The target is FliS, the flagellar secretion chaperone, from Bacillaceae.

Target sequence: MDFLTEEWIYQKNSQQLTALLYEGLMECLEEAIAAMKQKDHWKANKQLQKGNDILRRLGAGLRYDAGIIAHQLDALYNYMAERLIEANMKKDVTVAQEVLQLTTTIATAWNEALQNRALSAQASPKQKAAAYEQFITYGE

Starting binder, the first working design: MKITFEEFKKEFEEILEEFKKNGDSDIEENRKRILALIKLLVKAIANTDDEEDAEKLYDIFEAFFGPPGLTPEDVVKILIKN

This is the structural model for those sequences.
């Protein structure tokens, strides 16, 4: 039952929620790539659509008061989503791998930043266990 | 390879100046510059040893890269109940 997983997510702050979206994107891209190599097009389609949903949520509501960079970052997430649509239409593993590589780089560095900052002296044993569980689900 | 906030700021401002010079006319070049900004910010967050600098970098990252208004309900809908 997913109740304990939902409760765990409700304990997360904004940065940790963003990291969970990156983890989910990496996971669905890995599953989509494996499915495409096995010619399981139904599973690949499902996972790439899930990846698109994640990218659209990551880009949603970006603040333009941070200047032209926030606008261009929204364009990057839209570009990545278009690349996943292309990968799904053509069953193109290389395109999906491009998006996975970028996502993995960001997620790895983001988790290292969270580890350096959010796991500091104020974390309770329960919070440390939850954060550790998050890192092992990233495939560490 | 530690990076100070002042080193990050200098490199970040250099990339921003390139955006201003090029405008929105070339999507592929802007994609490369956005990727460079993402890599620089992620590297700086991972490599700063000053807690105050790390907080400043997190604030910048949240302004540029985190979706405002992201809720636990959003994440549950996308990752668990989808």
């Amino acid at each position: 039952m997913d109740f304990l997983t939902e409760e765990w997510i409700y304990q997360k702050n904004s940065q940790q929620l963003t990291a969970l979206l990156y983890e989910g994107l990496m996971e669905c891209l890995e599953e989509a790539i494996a499915a495409m190599k096995q010619k399981d097009h139904w599973k690949a389609n499902k996972q790439l659509q899930k990846g698109n949903d994640i990218l659209r949520r990551l880009g949603a509501g970006l603040r333009y008061d941070a200047g032209i960079i926030a606008h261009q970052l929204d364009a990057l997430y839209n570009y990545m989503a278009e690349r996943l649509i292309e990968a799904n239409m053509k069953k193109d593993v290389t395109v999906a791998q491009e998006v996975l590589q970028l996502t993995t780089t960001i997620a790895t560095a983001w988790n290292e930043a969270l580890q350096n900052r959010a796991l500091s002296a104020q974390a309770s044993p329960k919070q440390k266990a939850a954060a550790y569980e998050q890192f092992i689900t990233y495939g560490e | 390879m530690k990076i100070t906030f002042e080193e990050f700021k200098k490199e970040f401002e250099e990339i921003l100046e390139e955006f201003k010079k090029n405008g929105d006319s070339d999507i592929e070049e802007n994609r490369k510059r956005i990727l460079a900004l993402i890599k620089l910010l992620v590297k700086a967050i991972a490599n700063t040893d000053d807690e105050e600098d790390a907080e400043k970098l997190y604030d910048i990252f949240e302004a540029f890269f985190g979706p405002p208004g992201l809720t636990p309900e959003d994440v549950v809908k996308i990752l668990i109940k989808n």

Every structure, contact and change in binding described here was computed, not measured at the bench.

## Step 1: G66V

This swap put valine in place of glycine at position 66, in the loop after the binder's third helix. It was favored by the calculation, and V66 joined the working design. G66 had made only slight contact with the target's T18. V66 reached the target's S14, Q15 and W110, probably because valine offers a nonpolar side chain where glycine has none. The pose also shifted, so some of the gain may have come from elsewhere.

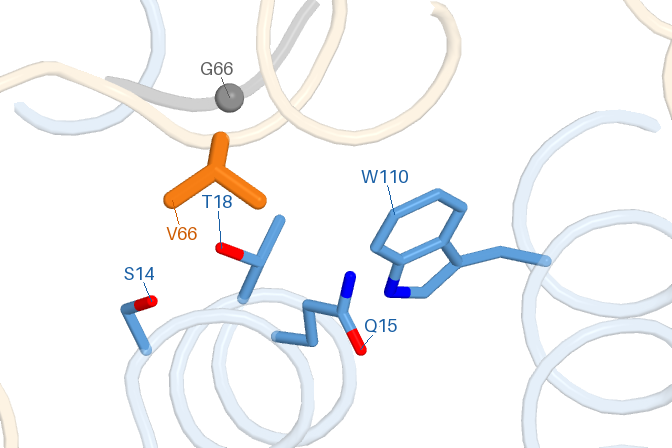
G66V in close-up, with the old side chain in gray, the new one in orange, and the target's S14, Q15, T18 and W110 in blue. Dashes in these pictures mark polar contacts in a single prediction; the discussion ignores those that don't recur across predictions.

## Step 2: Y58F + P68I

One swap was in the binder's third helix, Y58F, and the other in the loop before its fourth, P68I. Together they were predicted to hurt binding badly, and the working design stayed as it was. Y58 had lain against the target's R117, its side chain hydrogen-bonding to the backbone of A113 and R117. P68 had touched G61 and L62, with a backbone hydrogen bond to R57. The model found no pose it could trust for the pair, so there were no new contacts to compare and no way to divide the blame.

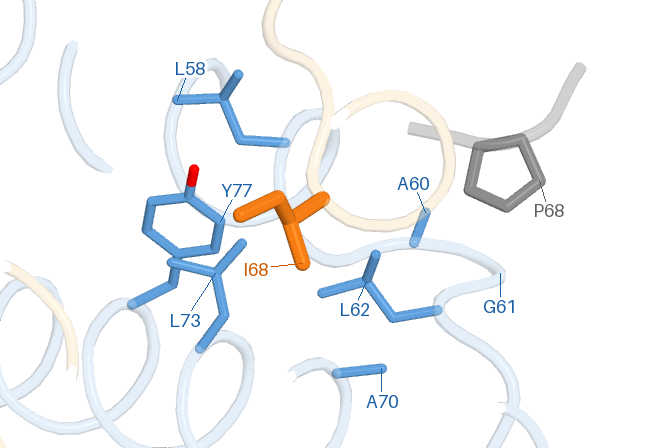
P68I, with the variant laid onto the earlier design's pose, near the target's L58, A60, G61, L62, A70, L73 and Y77.

## Step 3: F65L

Position 65 lies near the end of the binder's third helix. Trading its phenylalanine for leucine was expected to help, and L65 was carried forward. F65 had touched the target's L73 and W110; L65 kept both and added I106. Nearby, the binder's D59 formed a salt bridge with the target's R117, while Y58 gave up its two hydrogen bonds to the target's backbone. Leucine is smaller but still greasy, which may have suited this nonpolar patch better.

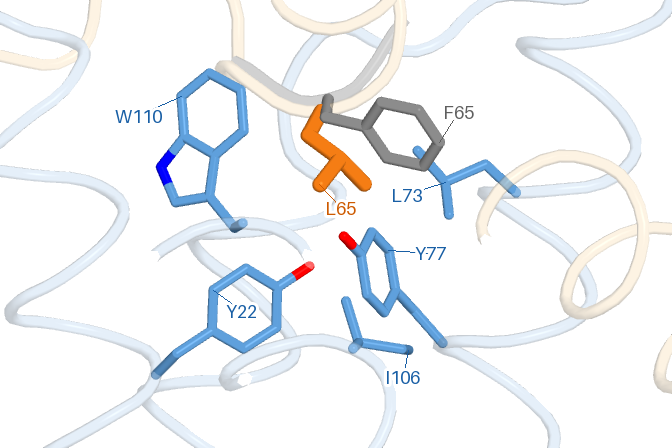
F65L beside the target's Y22, L73, Y77, I106 and W110.

## Step 4: P67L + T71E

Both swaps fell in the loop between the binder's third and fourth helices. Predicted affinity was far lower with the two together, and neither was kept. P67 had rested on the target's T18 and L58; L67 held L58 but exchanged T18 for G61. Position 71 had little contact before or after. Farther away, the binder's D59 lost its salt bridge with the target's R117, and I38 and F61 each lost a contact. Proline is stiffer than leucine, so the loop may have held its shape less well, but the contacts do not account for so large a drop.

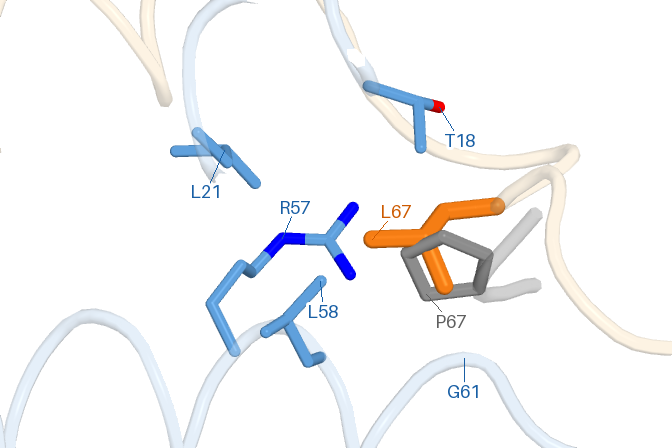
P67L, with the old binder laid onto the new pose, near the target's T18, L21, R57, L58 and G61.

## Step 5: I38F + Y58V

I38F changed the binder's second helix and Y58V its third. The predicted effect of the pair was strongly negative, and the working design did not change. F38 still met the target's I106, as I38 had. Y58 had touched the target's W110, A113, L114 and R117, and V58 reached only R117. Valine is much smaller than tyrosine and has no ring, which probably left that surface poorly covered. The pose shifted as well, and the two swaps were not tested apart here.

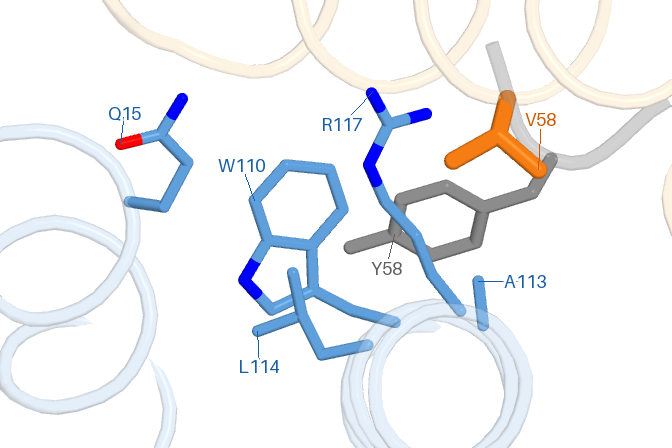
Y58V beside the target's Q15, W110, A113, L114 and R117.

## Step 6: Y58H

Here position 58 changed alone, from tyrosine to histidine. The swap was disfavored by the calculation, though less severely than the previous pair, and Y58 stayed. H58 touched the target's N116 and R117 but lost W110, A113 and L114. The binder's E55 and D59 also lost their salt bridges with R117. Histidine is aromatic, but smaller and more polar than tyrosine, so it was probably a weaker partner for the nonpolar residues here.

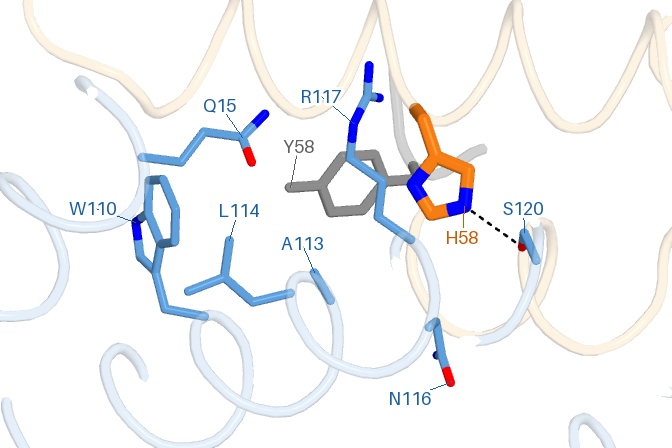
Y58H beside the target's Q15, W110, A113, L114, N116, R117 and S120.

## Step 7: V75K

Position 75 is in the binder's fourth helix. Replacing its valine with lysine was expected to hurt binding greatly, and the swap was dropped. V75 had sat among the target's I9, L17 and L21, all nonpolar. With K75 the model gave no dependable pose. The likely reason is that a charged side chain is costly to bury among greasy ones.

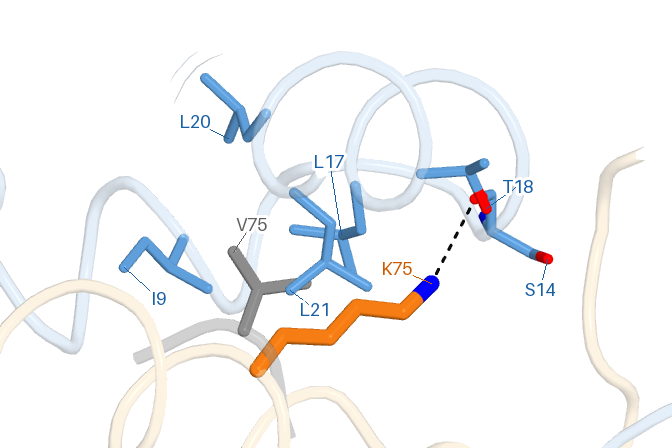
V75K beside the target's I9, S14, L17, T18, L20 and L21.

## Step 8: I78V

One turn further along the same helix, isoleucine became valine. Predicted affinity was about level with the working design, which was left alone. I78 had touched the target's I54 and R57; V78 kept I54 and met D53 instead of R57. Elsewhere the binder's Y58 regained a hydrogen bond to the backbone of R117, while I34 lost L73. Valine is only slightly smaller than isoleucine and just as nonpolar, which fits the small effect.

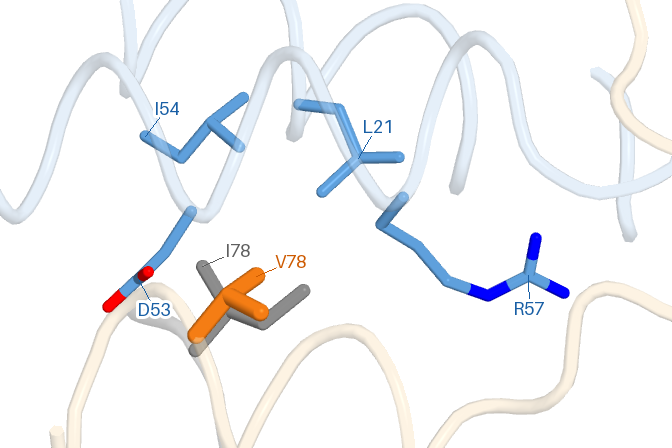
I78V beside the target's L21, D53, I54 and R57.

## Step 9: A46V + Y58F

A46V was in the binder's second helix and Y58F in its third. The calculation strongly favored the pair, and both became part of the working design. A46 had made slight contact with the target's N116; V46 covered E112 and N116. F58 kept all of Y58's contacts, with W110, A113, L114 and R117, and added Q15. Salt bridges to the target's R117 were also rearranged: the binder's E51 gained one while D59 and E62 lost theirs. The added nonpolar surface may have helped, but the shares of the two swaps are unknown. Y58F had also been present in step 2's failure, so its effect may depend on its partners or on the rest of the design.

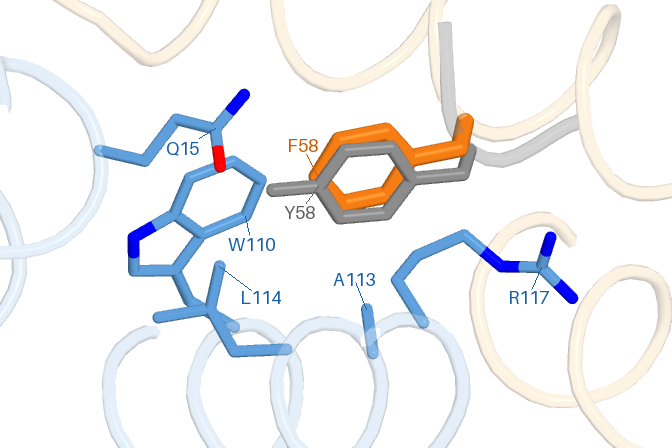
Y58F beside the target's Q15, W110, A113, L114 and R117.

## Step 10: A63L

This swap enlarged a residue in the binder's third helix that had no steady contact with the target. The predicted effect was close to nil, and A63 was retained. L63 found the target's A66 and Y132, and three residues of the binder's first helix reached F135. Against that, F12 lost I69, I45 lost N116, and E51 lost its hydrogen bond to S120. The gains and losses may simply have offset one another.

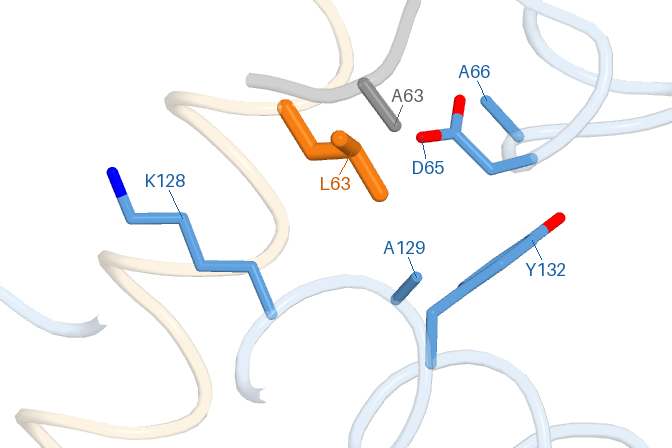
A63L beside the target's D65, A66, K128, A129 and Y132.

## Step 11: R31M

In the binder's second helix, arginine gave way to methionine. The calculation saw little difference, and R31 remained. Both side chains lay against the target's L76 and Y79. Since the charge could go without a predicted cost, the long, flexible chain was probably doing most of the work.

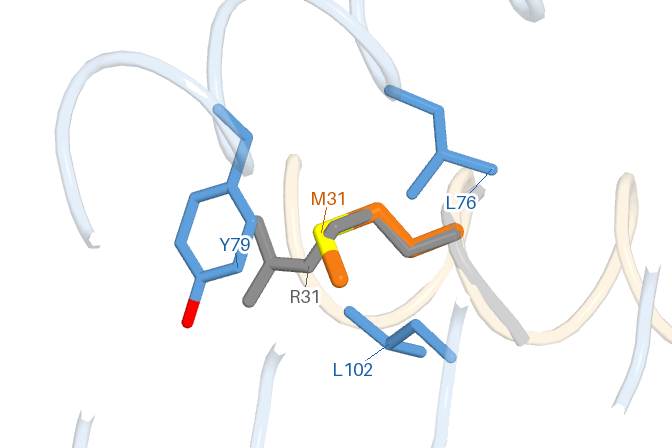
R31M beside the target's L76, Y79 and L102.

## Step 12: A54L + L65F

Both swaps were in the binder's third helix, and the second restored the phenylalanine of the starting design. Together they were predicted to leave affinity roughly where it was, so neither was adopted. L54 had only slight contact with the target, as A54 had. F65 gave up Y22, kept W110 and added I69 and L73. The binder's E51 lost its salt bridge with the target's R117. Either nonpolar side chain at 65 seems workable in this setting, though A54L could have masked a small difference.

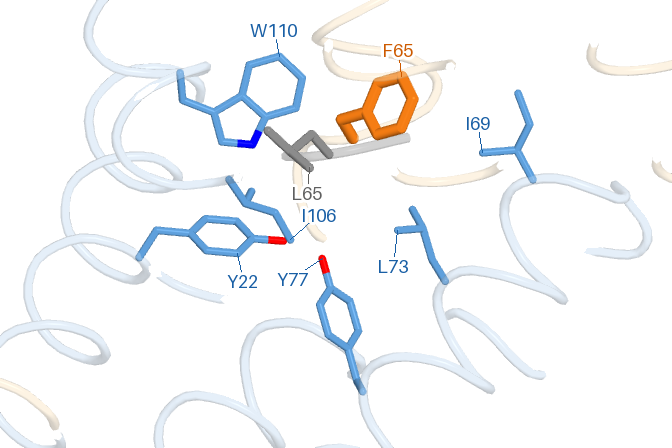
L65F beside the target's Y22, I69, L73, Y77, I106 and W110.

## Step 13: E62Y

Glutamate 62, in the binder's third helix, was replaced with tyrosine. Predicted affinity was essentially unchanged, and E62 stayed. E62 had touched the target's Q15 and W110 and hydrogen-bonded to Q15. Y62 kept both contacts without the hydrogen bond. Its aromatic ring may have made up for that loss.

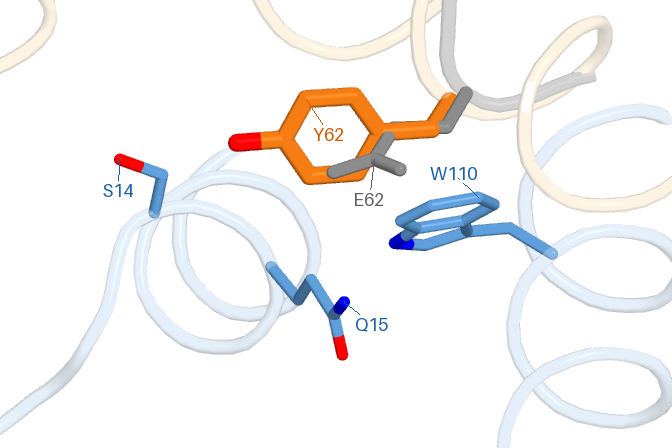
E62Y beside the target's S14, Q15 and W110.

## Step 14: I80L

Near the end of the binder's fourth helix, isoleucine became leucine. The swap was expected to make no real difference, and it was not taken up. I80 had touched the target's L4 and I9; L80 kept both and added T5 and E6. The two side chains are alike in size and greasiness, which fits the result, though the extra contacts earned nothing in the prediction.

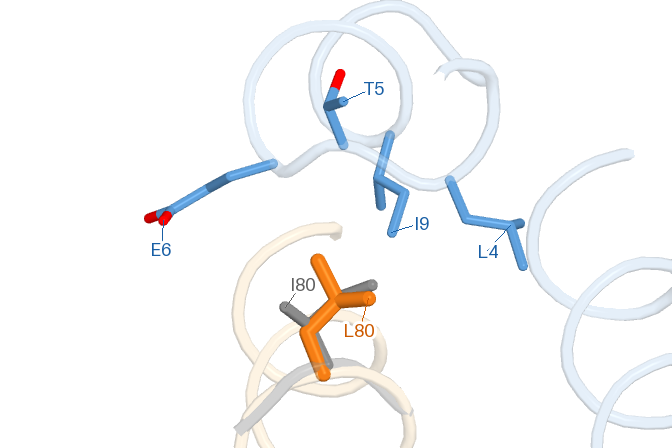
I80L beside the target's L4, T5, E6 and I9.

## Step 15: I78D

Position 78 was tried again, this time with aspartate. The calculation put the variant level with the working design, and I78 was kept. D78 lost the target's I54 but formed a salt bridge with R57. At the same time, P68 and G69 of the binder lost their backbone hydrogen bonds to R57. The new charge pair probably offset what was lost.

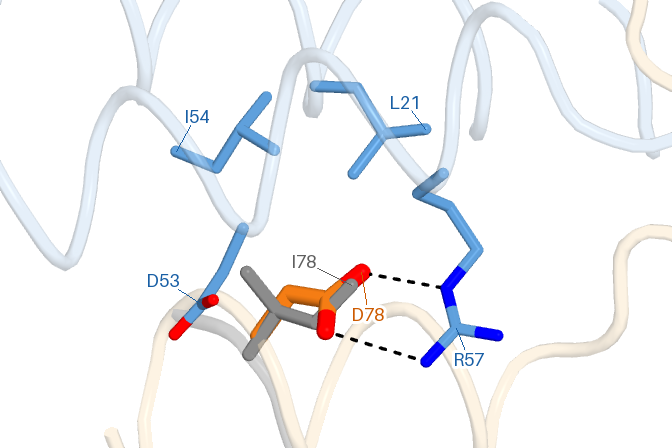
I78D beside the target's L21, D53, I54 and R57.

## Step 16: I34Y + I45Y

Two isoleucines in the binder's second helix became tyrosines. The pair was predicted to be far worse, and both isoleucines stayed. Y34 kept the target's L76 but lost Q72. Y45 gained contacts, adding A113 and R117 to N116, with a side-chain hydrogen bond to the backbone of R117. Tyrosine is much bulkier than isoleucine and may have upset the fit of the helix, but which swap did the harm is unresolved.

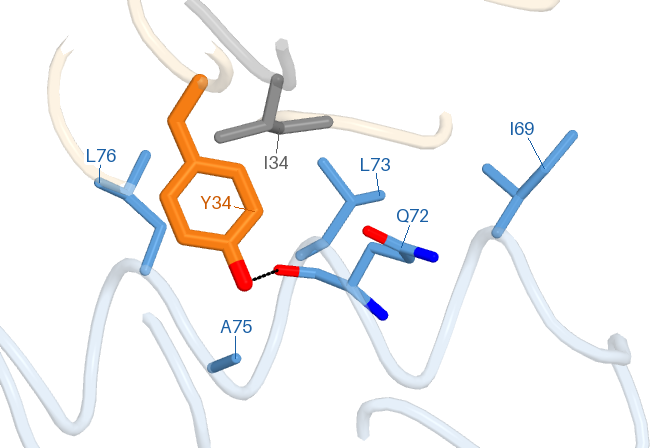
I34Y beside the target's I69, Q72, L73, A75 and L76.

## Step 17: E51Q + L65R

Both swaps were in the binder's third helix. Predicted affinity was far lower with the pair, and the working design was unchanged. E51 had held the target's R117 in a salt bridge and hydrogen-bonded to S120; Q51 had no steady contact. R65 still touched Y22 and W110 and hydrogen-bonded to Y22. Q51 could not replace the lost charge pair, and R65 put a charge beside aromatic residues; either may have contributed.

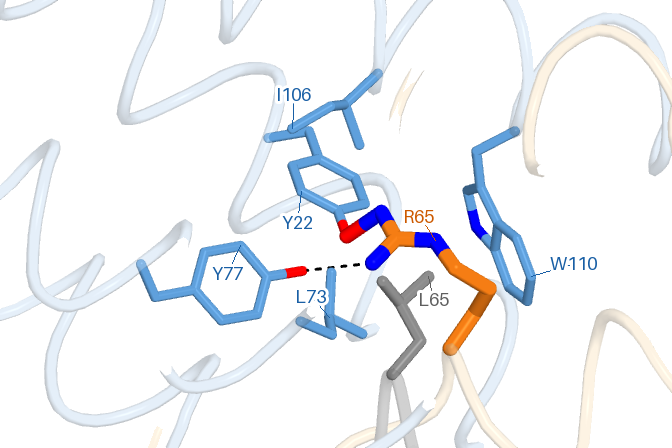
L65R beside the target's Y22, L73, Y77, I106 and W110.

## Step 18: E55K

In the binder's third helix, lysine replaced glutamate, reversing the charge. The predicted effect was negligible, and E55 was retained. Both residues made only slight contact with the target's R117, which may be why even like charges cost so little.

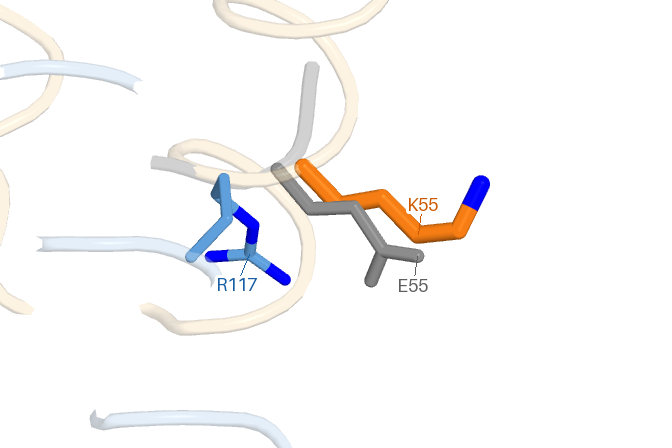
E55K beside the target's R117.

## The final design

The best design overall was the one reached at step 9, carrying G66V, F65L, A46V and Y58F. Its predicted affinity is far higher than the starting design's.

Final binder: MKITFEEFKKEFEEILEEFKKNGDSDIEENRKRILALIKLLVKAIVNTDDEEDAEKLFDIFEAFLVPPGLTPEDVVKILIKN

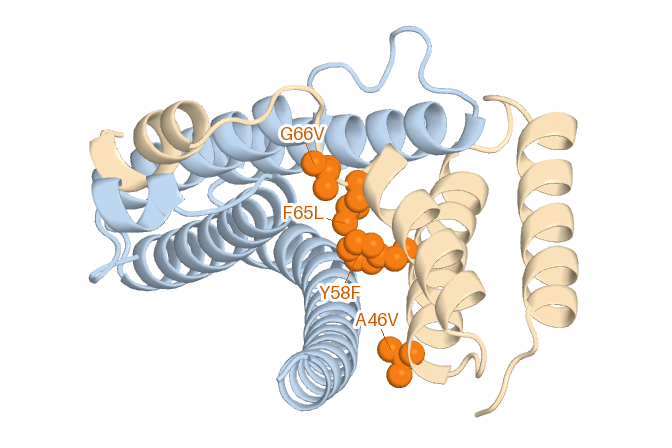
The whole final complex, with the target in pale blue, the binder in pale orange, and the side chains that differ from the start as orange spheres.

## What this target wants from a binder

The predictions favor a broad nonpolar interface. At the target's W110, A113 and L114, binder position 58 calls for a large aromatic side chain: histidine alone was worse, valine failed alongside another swap, and phenylalanine did well in one pair but not in another. Position 65 suits leucine or phenylalanine, while arginine there belonged to a failed pair. Valine at 66 is favored near S14, Q15 and W110; valine at 46 is promising, but was tested only with Y58F.

Position 75 needs a nonpolar side chain among I9, L17 and L21, and lysine should be avoided. Position 78 is more forgiving, since isoleucine, valine and aspartate scored alike beside I54 and R57. Position 80 accepts isoleucine or leucine.

Some advice is less certain. Keeping P67 and P68 in the loop, and isoleucine at 34 and 45, is the cautious choice, because changes there failed only in pairs. E51 can pair with R117, yet one variant lost that salt bridge at no net predicted cost. Positions 31, 55, 62 and 63 tolerated the single swaps tried, so they offer room for change but no demonstrated gain.